# Substitutions in a nanobody designed against a DUF4411 protein

The target was a DUF4411 family protein from Alphaproteobacteria, and the site was a largely helical patch of its surface. Nothing was measured at the bench: all structures and outcomes here came from computational prediction.

Target sequence: MTKKYCFDTSGVSNPLETMPEDIHKTLWAHFAAFVLSDYIAVTPEIYDEMCHCQGGIGQLLINSKSSVVLEVGNDWDWPTYIGHIKRMQVDHRHCISEFTGGSAKTICLNDITIIALAKTMNVPVVSMEHMVKEDGQTPKRKIPNICRAEGVEHLTFSDFLRRERLSF

Starting nanobody: QVKLEESGGGLVQAGGSLRLSCAASGRTFDVPVEGWFRQTPGKERELVAAIIWDDGITHYADSVKGRFTISRDNAKSTVYLQMNSLKPEDTAVYYCAAVDGGDYQIYWGPGTQVTVSS

The two are predicted to dock like this:
Amino acid sequence: MTKKYCFDTSGVSNPLETMPEDIHKTLWAHFAAFVLSDYIAVTPEIYDEMCHCQGGIGQLLINSKSSVVLEVGNDWDWPTYIGHIKRMQVDHRHCISEFTGGSAKTICLNDITIIALAKTMNVPVVSMEHMVKEDGQTPKRKIPNICRAEGVEHLTFSDFLRRERLSF
Amino acid sequence: QVKLEESGGGLVQAGGSLRLSCAASGRTFDVPVEGWFRQTPGKERELVAAIIWDDGITHYADSVKGRFTISRDNAKSTVYLQMNSLKPEDTAVYYCAAVDGGDYQIYWGPGTQVTVSS
């Protein structure tokens, strides 16, 4: 398996907004190389969000669907992934907006999919979400909080670039 | 539209070398990424090497690091893959690919066969 990173939508869309392609051409050429290298993994649910990114990167993701999307039923450990999905929906139910009516500091079911994929593949999740303080009666959790609870490494986009030793 | 044409494939004995060429032509030469892929029967196409236009930084599959070198000649709009210390498991159809900076489409060459005999 050549996958090295599971990307949440914010792991691409936030950097695209703050570091636009027309200004940061070399950066996004490297990201395109990772897409071509089969290093980037997403779930269908995350892909449906991510492929709406504007510009060349959005078009690249559309053109590379079979390279980035891991579909249940294909040749990978999707049974373990399904098991993680089901367990995590129970274990983290109080943090999932579809089950709780939502709040500013909850995650959604789509976020569970990318974390479960990363756990199955033993690779990091890349997102631009921030760890929230878990002090209080009902702890609120974002992607980094759930990653910690699940033993999954979380990287920001800058962390991903440092991991790959890329500087521009 | 970017058009790619590979050359340099063929039959070679294990331990030998080949140099593949990918000539690019067409409407634009603004190609942020160009690379080489390979495919064996019954398997999916895999990246072998890629090169970034702006900084010349290269990416390699782990299976070819230290043996293969990607390079480019901007004046000729040509990308090369130097393959040294070839092994029978390097036998595949090798494809050149490029991402067009204008539309971010991925363009593929028709492929060239590399066969490494033991």
């Amino acid at each position: 398996m050549t996958k090295k990173y599971c990307f949440d939508t914010s792991g691409v869309s936030n950097p695209l907004e703050t570091m636009p392609e027309d200004i940061h051409k070399t950066l996004w050429a490297h990201f395109a190389a990772f897409v071509l290298s089969d290093y980037i993994a997403v779930t269908p649910e995350i892909y449906d969000e991510m492929c709406h990114c504007q510009g060349g990167i959005g078009q690249l993701l559309i053109n590379s669907k079979s390279s980035v999307v891991l579909e249940v039923g294909n040749d990978w450990d999707w049974p373990t992934y399904i098991g993680h999905i089901k367990r995590m929906q129970v274990d983290h139910r109080h943090c999932i907006s579809e089950f709780t009516g939502g709040s500013a500091k909850t995650i959604c079911l789509n976020d569970i999919t990318i974390i479960a994929l990363a756990k199955t593949m033993n690779v990091p999740v890349v997102s631009m979400e921030h760890m929230v303080k878990e002090d209080g009666q009902t702890p609120k959790r974002k992607i980094p909080n759930i990653c910690r609870a699940e033993g999954v490494e979380h990287l920001t986009f800058s962390d991903f670039l440092r991991r790959e030793r890329l500087s521009f | 539209q970017v058009k790619l044409e590979e050359s340099g494939g063929g039959l070679v004995q294990a331990g030998g070398s080949l140099r593949l060429s990918c000539a690019a032509s067409g409407r634009t030469f603004d190609v942020p990424v160009e690379g080489w892929f390979r495919q064996t029967p019954g398997k999916e196409r895999e990246l072998v090497a890629a090169i970034i236009w702006d900084d010349g930084i290269t990416h390699y599959a782990d299976s070819v690091k230290g043996r293969f070198t990607i390079s480019r000649d901007n004046a000729k709009s040509t990308v090369y893959l130097q393959m040294n210390s070839l092994k029978p498991e390097d036998t595949a159809v090798y494809y050149c690919a490029a991402v067009d900076g204008g539309d971010y489409q991925i363009y593929w060459g028709p492929g060239t066969q590399v066969t490494v005999s033991s």

Numbering is sequential along each chain and follows no antibody scheme.

Initially, the binder's CDR1 loop lay against target Ala29 and Ala33, while CDR2 hydrogen-bonded to target Thr26 and His30. CDR3 reached target Leu36, Gly56, Leu60 and Asn63, and the framework covered target Leu36 and Ser37. Each trial made one substitution in the template, meaning the best design so far, and was judged against it.

## Trial 1: Y104H

Replacing Tyr104 in the binder's CDR3 with histidine ranked far lower. The tyrosine had rested against target Gly56 and Leu60, with a backbone hydrogen bond to Asn63. The variant could not be placed reliably, suggesting that a smaller, more polar ring suited this surface poorly.

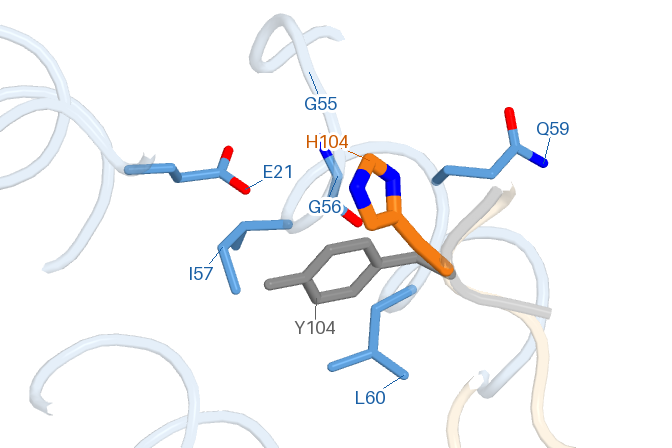
Y104H laid onto the template's pose near target Gly56, Ile57 and Leu60, with the old side chain gray, the new one orange and target residues blue. In every panel, a dashed line is a polar contact in that particular model; some don't hold up in repeat predictions, and the text doesn't count them.

## Trial 2: I52L

Leucine in place of binder Ile52, in CDR2, was inferior by the score. Isoleucine had touched target Ala29 and His30, whereas leucine kept only His30. Binder Asp54 and His59 also lost their packing against target Thr26 and Ala33, respectively. Moving the side chain's branch point may have disturbed the whole loop's fit.

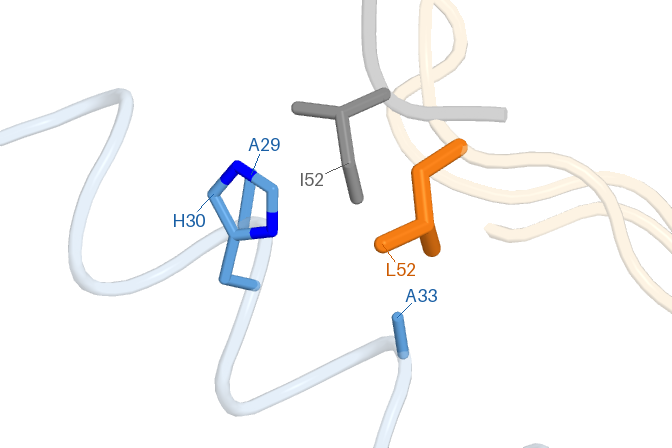
I52L beside target Ala29, His30 and Ala33.

## Trial 3: I106Y

Changing CDR3 Ile106 to tyrosine was predicted to be severely damaging. Isoleucine had sat against target Leu36 and Leu60, a natural pairing of aliphatic side chains. No dependable binding mode emerged with tyrosine, perhaps because its long, rigid ring did not fit there.

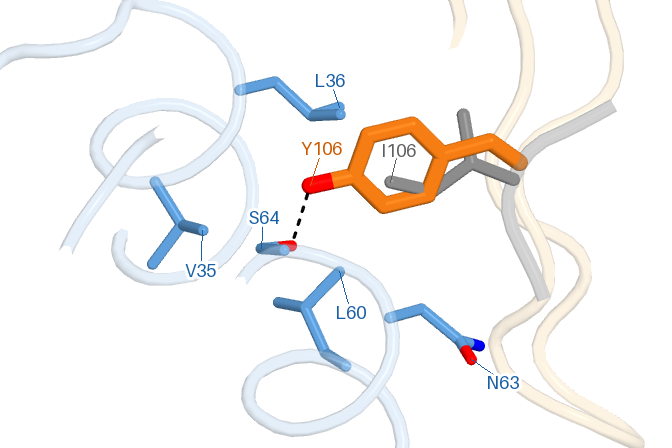
I106Y with target Leu36, Leu60 and Asn63.

## Trial 4: Y104D

Aspartate at binder position 104 ranked far worse than tyrosine. The contacts with target Gly56, Leu60 and Asn63 gave way to an uncertain placement. A short carboxylate is costly to bury and probably could not cover this nonpolar patch.

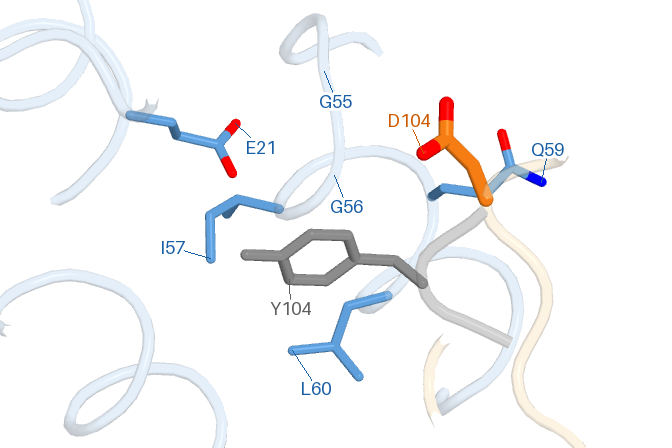
Y104D near target Gly56, Ile57 and Leu60.

## Trial 5: G102N

Substituting asparagine for Gly102 in CDR3 ranked higher, and this variant became the template. Neither residue held a consistent contact with the target, although binder His59 gained packing against target His30. Asparagine allows less backbone freedom than glycine and may have steadied the loop, but the contacts did not establish a cause.

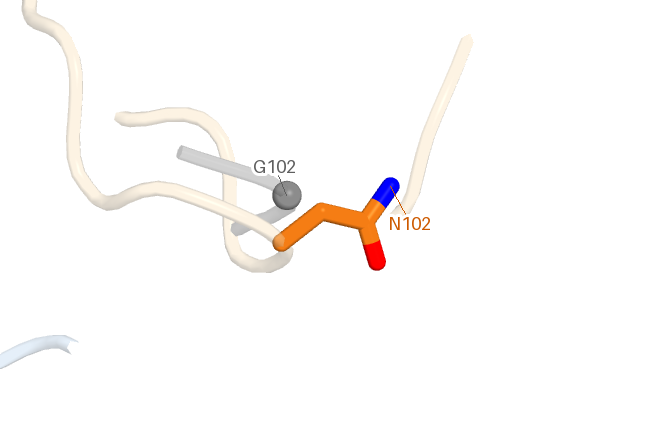
G102N, with no target residue near enough to be drawn.

## Trial 6: Y104I

Isoleucine in place of binder Tyr104 was greatly inferior by the score. In the new template, the tyrosine lay across target Gly56, Ile57 and Leu60, but the variant found no convincing position. Hydrophobicity alone was apparently insufficient.

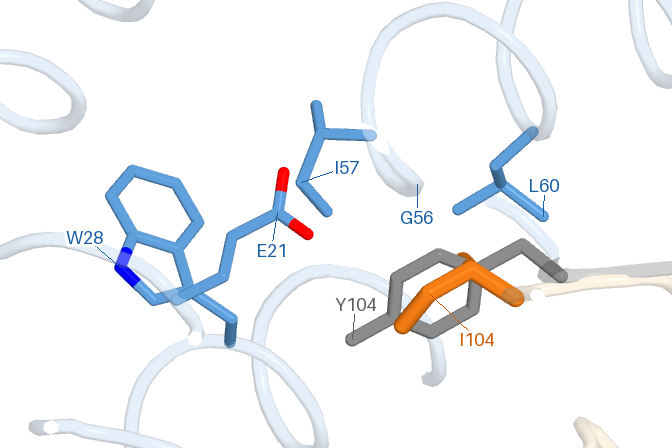
Y104I among target Trp28, Gly56, Ile57 and Leu60.

## Trial 7: I52L

The CDR2 substitution I52L, now made alongside G102N, ranked far lower than the template. Where isoleucine had contacted target Ala29 and His30, leucine left the entire complex in doubt. Its poor showing in both backgrounds pointed to a preference for isoleucine's shape.

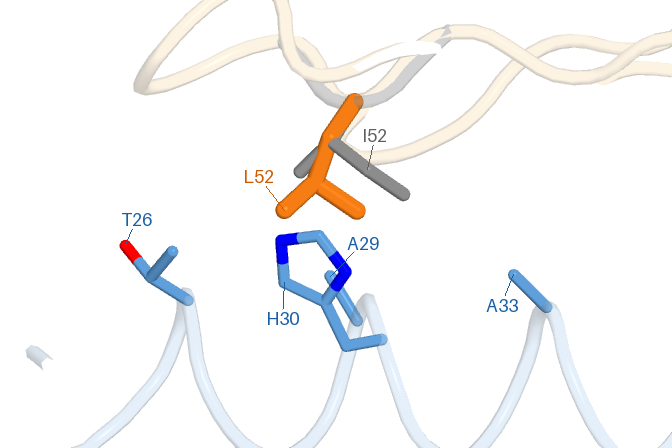
I52L superimposed on the template's pose, near target Thr26, Ala29, His30 and Ala33.

## Trial 8: D30H

Exchanging Asp30 in the binder's CDR1 for histidine ranked worse. The aspartate had formed a salt bridge with target Lys25, and the histidine made no lasting contact. Binder Gln105 gained a hydrogen bond to target Asn63, but packing was lost between binder His59 and target His30, and between binder Tyr104 and target Ile57. These shifts did not single out a cause.

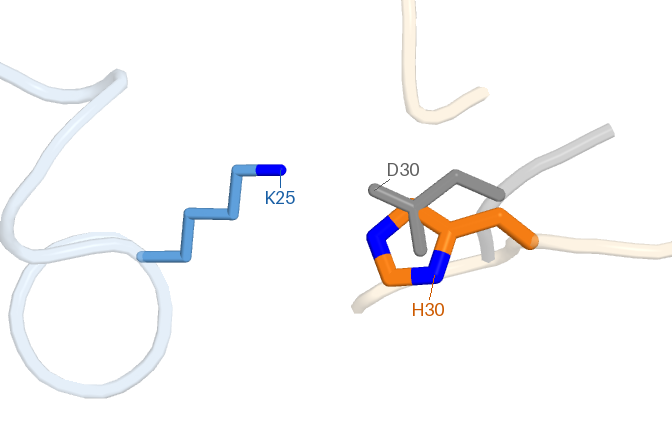
D30H next to target Lys25.

## Trial 9: Y104F

Phenylalanine at binder position 104 was predicted to be tolerated, ranking about level with the template, which kept its tyrosine. The new ring retained target Gly56 and Ile57, left Leu60, and reached Glu21, Trp28 and Ala32. Elsewhere, binder His59 lost its hydrogen bond and packing with target His30, and binder Asp55 its packing with target Thr26. The six-membered ring seemed to matter more than the hydroxyl.

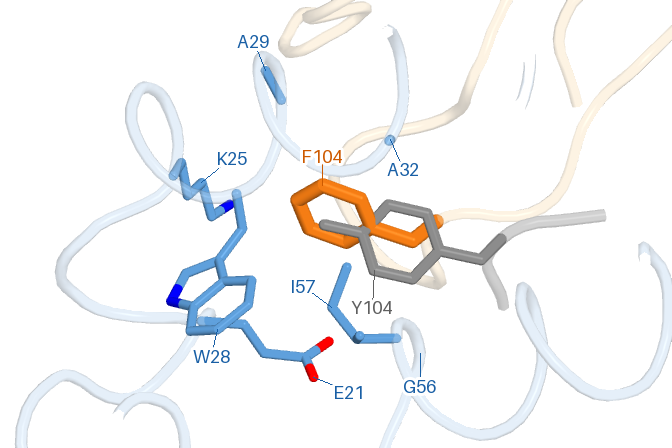
Y104F with target Glu21, Trp28, Ala32, Gly56 and Ile57.

## Trial 10: Y104V

With valine replacing binder Tyr104, the design ranked far worse. No trustworthy arrangement replaced the packing against target Gly56, Ile57 and Leu60. Together with the other substitutions here, this implied a need for a broad, largely nonpolar aromatic face, which can lie flat over a glycine in a helix.

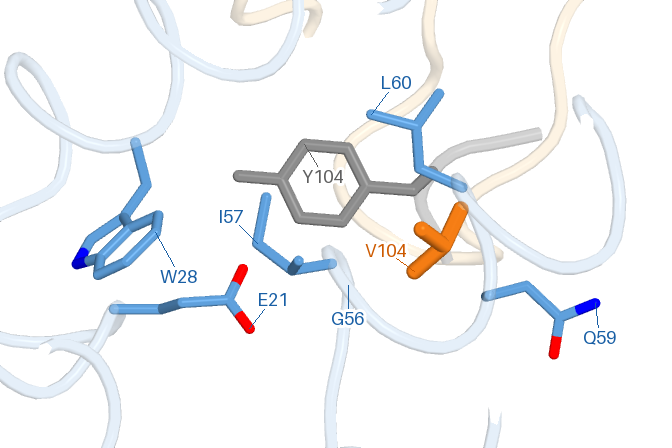
Y104V beside target Trp28, Gly56, Ile57 and Leu60.

## Trial 11: D30S

Serine in place of binder Asp30 left the ranking essentially unchanged and was not carried forward. The salt bridge to target Lys25 disappeared, as did the packing of binder His59 against target His30, while binder Leu47 took over from Ile106 against target Leu36. D30H had shared the first two losses, so its penalty probably reflected something particular to histidine.

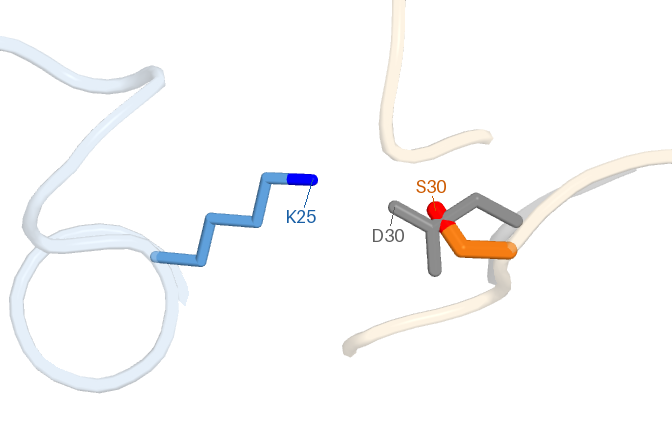
D30S next to target Lys25.

## Trial 12: H59F

Converting His59 in CDR2 to phenylalanine was predicted to be damaging. Phenylalanine kept target Ala33 and Phe34 and added Tyr39, but gave up the hydrogen bond and packing with target His30. Binder Asp54 and Asp55 also stopped packing against target Thr26. In CDR3, Ile106 moved from target Leu36 to Leu60, and Gln105 gained a hydrogen bond to target Asn63.

The polar ring may have helped seat CDR2, although Y104F had lost the same His59 hydrogen bond at no net cost.

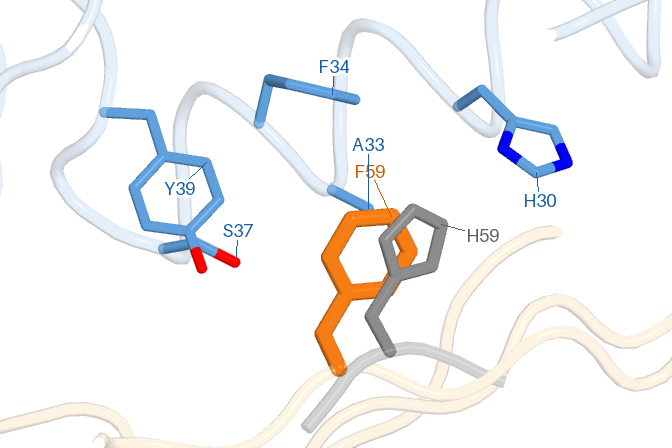
H59F with target His30, Ala33, Phe34 and Tyr39.

## Trial 13: D54E

Lengthening CDR2 Asp54 to glutamate was about neutral by the score, so the template stood. Glutamate still leaned on target Thr26 but no longer hydrogen-bonded to it, suggesting that this bond was dispensable.

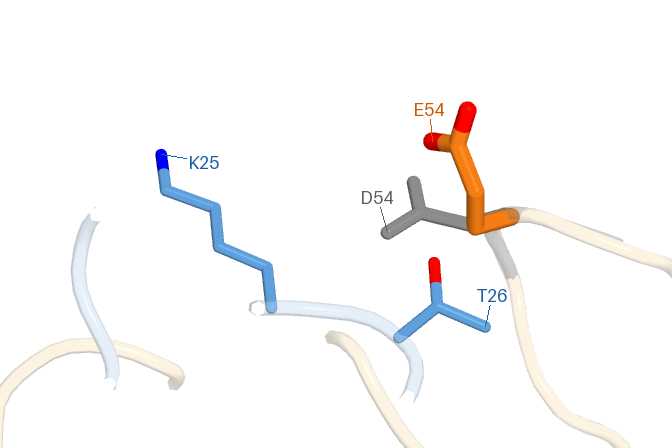
D54E near target Lys25 and Thr26.

## Trial 14: V99R

Arginine in place of CDR3 Val99 ranked much lower. Valine had only grazed target Leu36, whereas arginine formed a salt bridge with target Glu21 and a hydrogen bond to the backbone of Gly56. Binder Glu44, Leu47 and Tyr104 also gained contacts with target Ser66, Leu36 and Glu21, respectively.

However, Tyr104 lost target Ile57 and Leu60, and binder Asp55 lost its packing against target Thr26. The bulky, charged arginine may have displaced the tyrosine, at a cost that the new polar contacts could not repay.

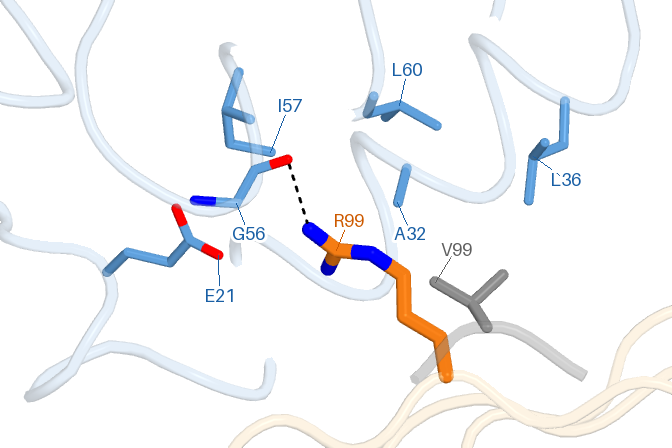
V99R among target Glu21, Leu36, Gly56, Ile57 and Leu60.

## Trial 15: V33L

Replacing Val33 in CDR1 with leucine was predicted to be advantageous, and the substitution was kept. Valine had contacted target Ala29, while leucine reached Ala32 and Ala33 instead. Framework Leu47 also gained contact with target Leu36. The longer side chain plausibly filled space left by the small alanines.

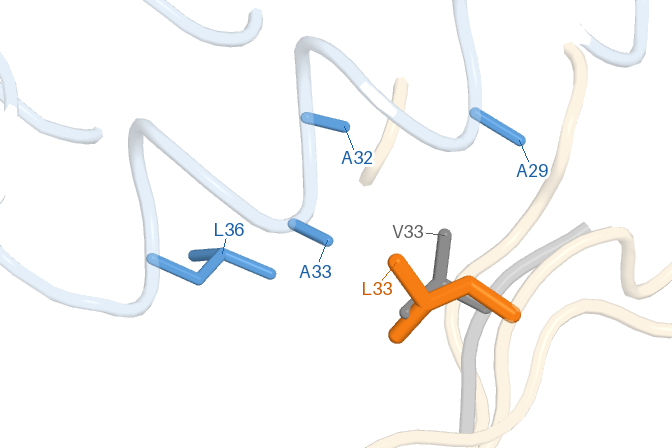
V33L beside target Ala29, Ala32, Ala33 and Leu36.

## The final design: V33L/G102N

The best design overall carried V33L/G102N and ranked far higher than the starting nanobody, with a confidently predicted interface.

Final sequence: QVKLEESGGGLVQAGGSLRLSCAASGRTFDVPLEGWFRQTPGKERELVAAIIWDDGITHYADSVKGRFTISRDNAKSTVYLQMNSLKPEDTAVYYCAAVDGNDYQIYWGPGTQVTVSS

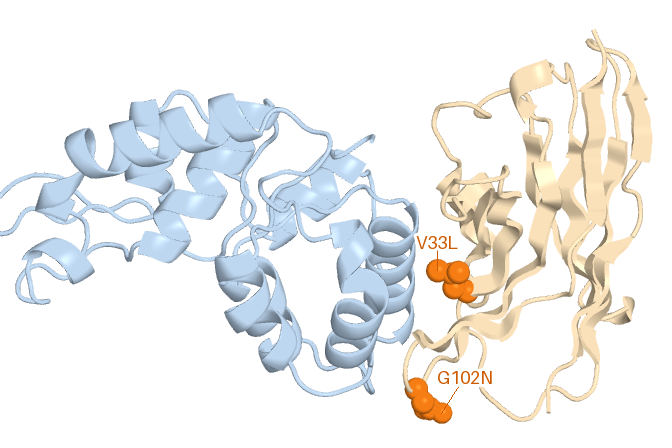
The whole final complex, with the target pale blue, the binder pale orange and the V33L/G102N side chains as orange spheres.

## What this target wants from a binder

The predictions favored closely fitted nonpolar side chains against the target's helices. Binder position 104 needed tyrosine or phenylalanine over target Gly56 and Ile57. Isoleucine was preferred to leucine at binder position 52, against target Ala29 and His30, and to tyrosine at 106, near target Leu36. Leucine at binder position 33 suited the target's alanine patch, and histidine at 59 was favored beside target His30. Asparagine at binder position 102 helped without a steady contact of its own.

Some polar contacts were negotiable, since the binder tolerated serine at 30 and glutamate at 54. The predictions argued against histidine, aspartate or branched aliphatic residues at binder position 104, histidine at 30 and phenylalanine at 59. They also disfavored arginine at 99, despite its new salt bridge.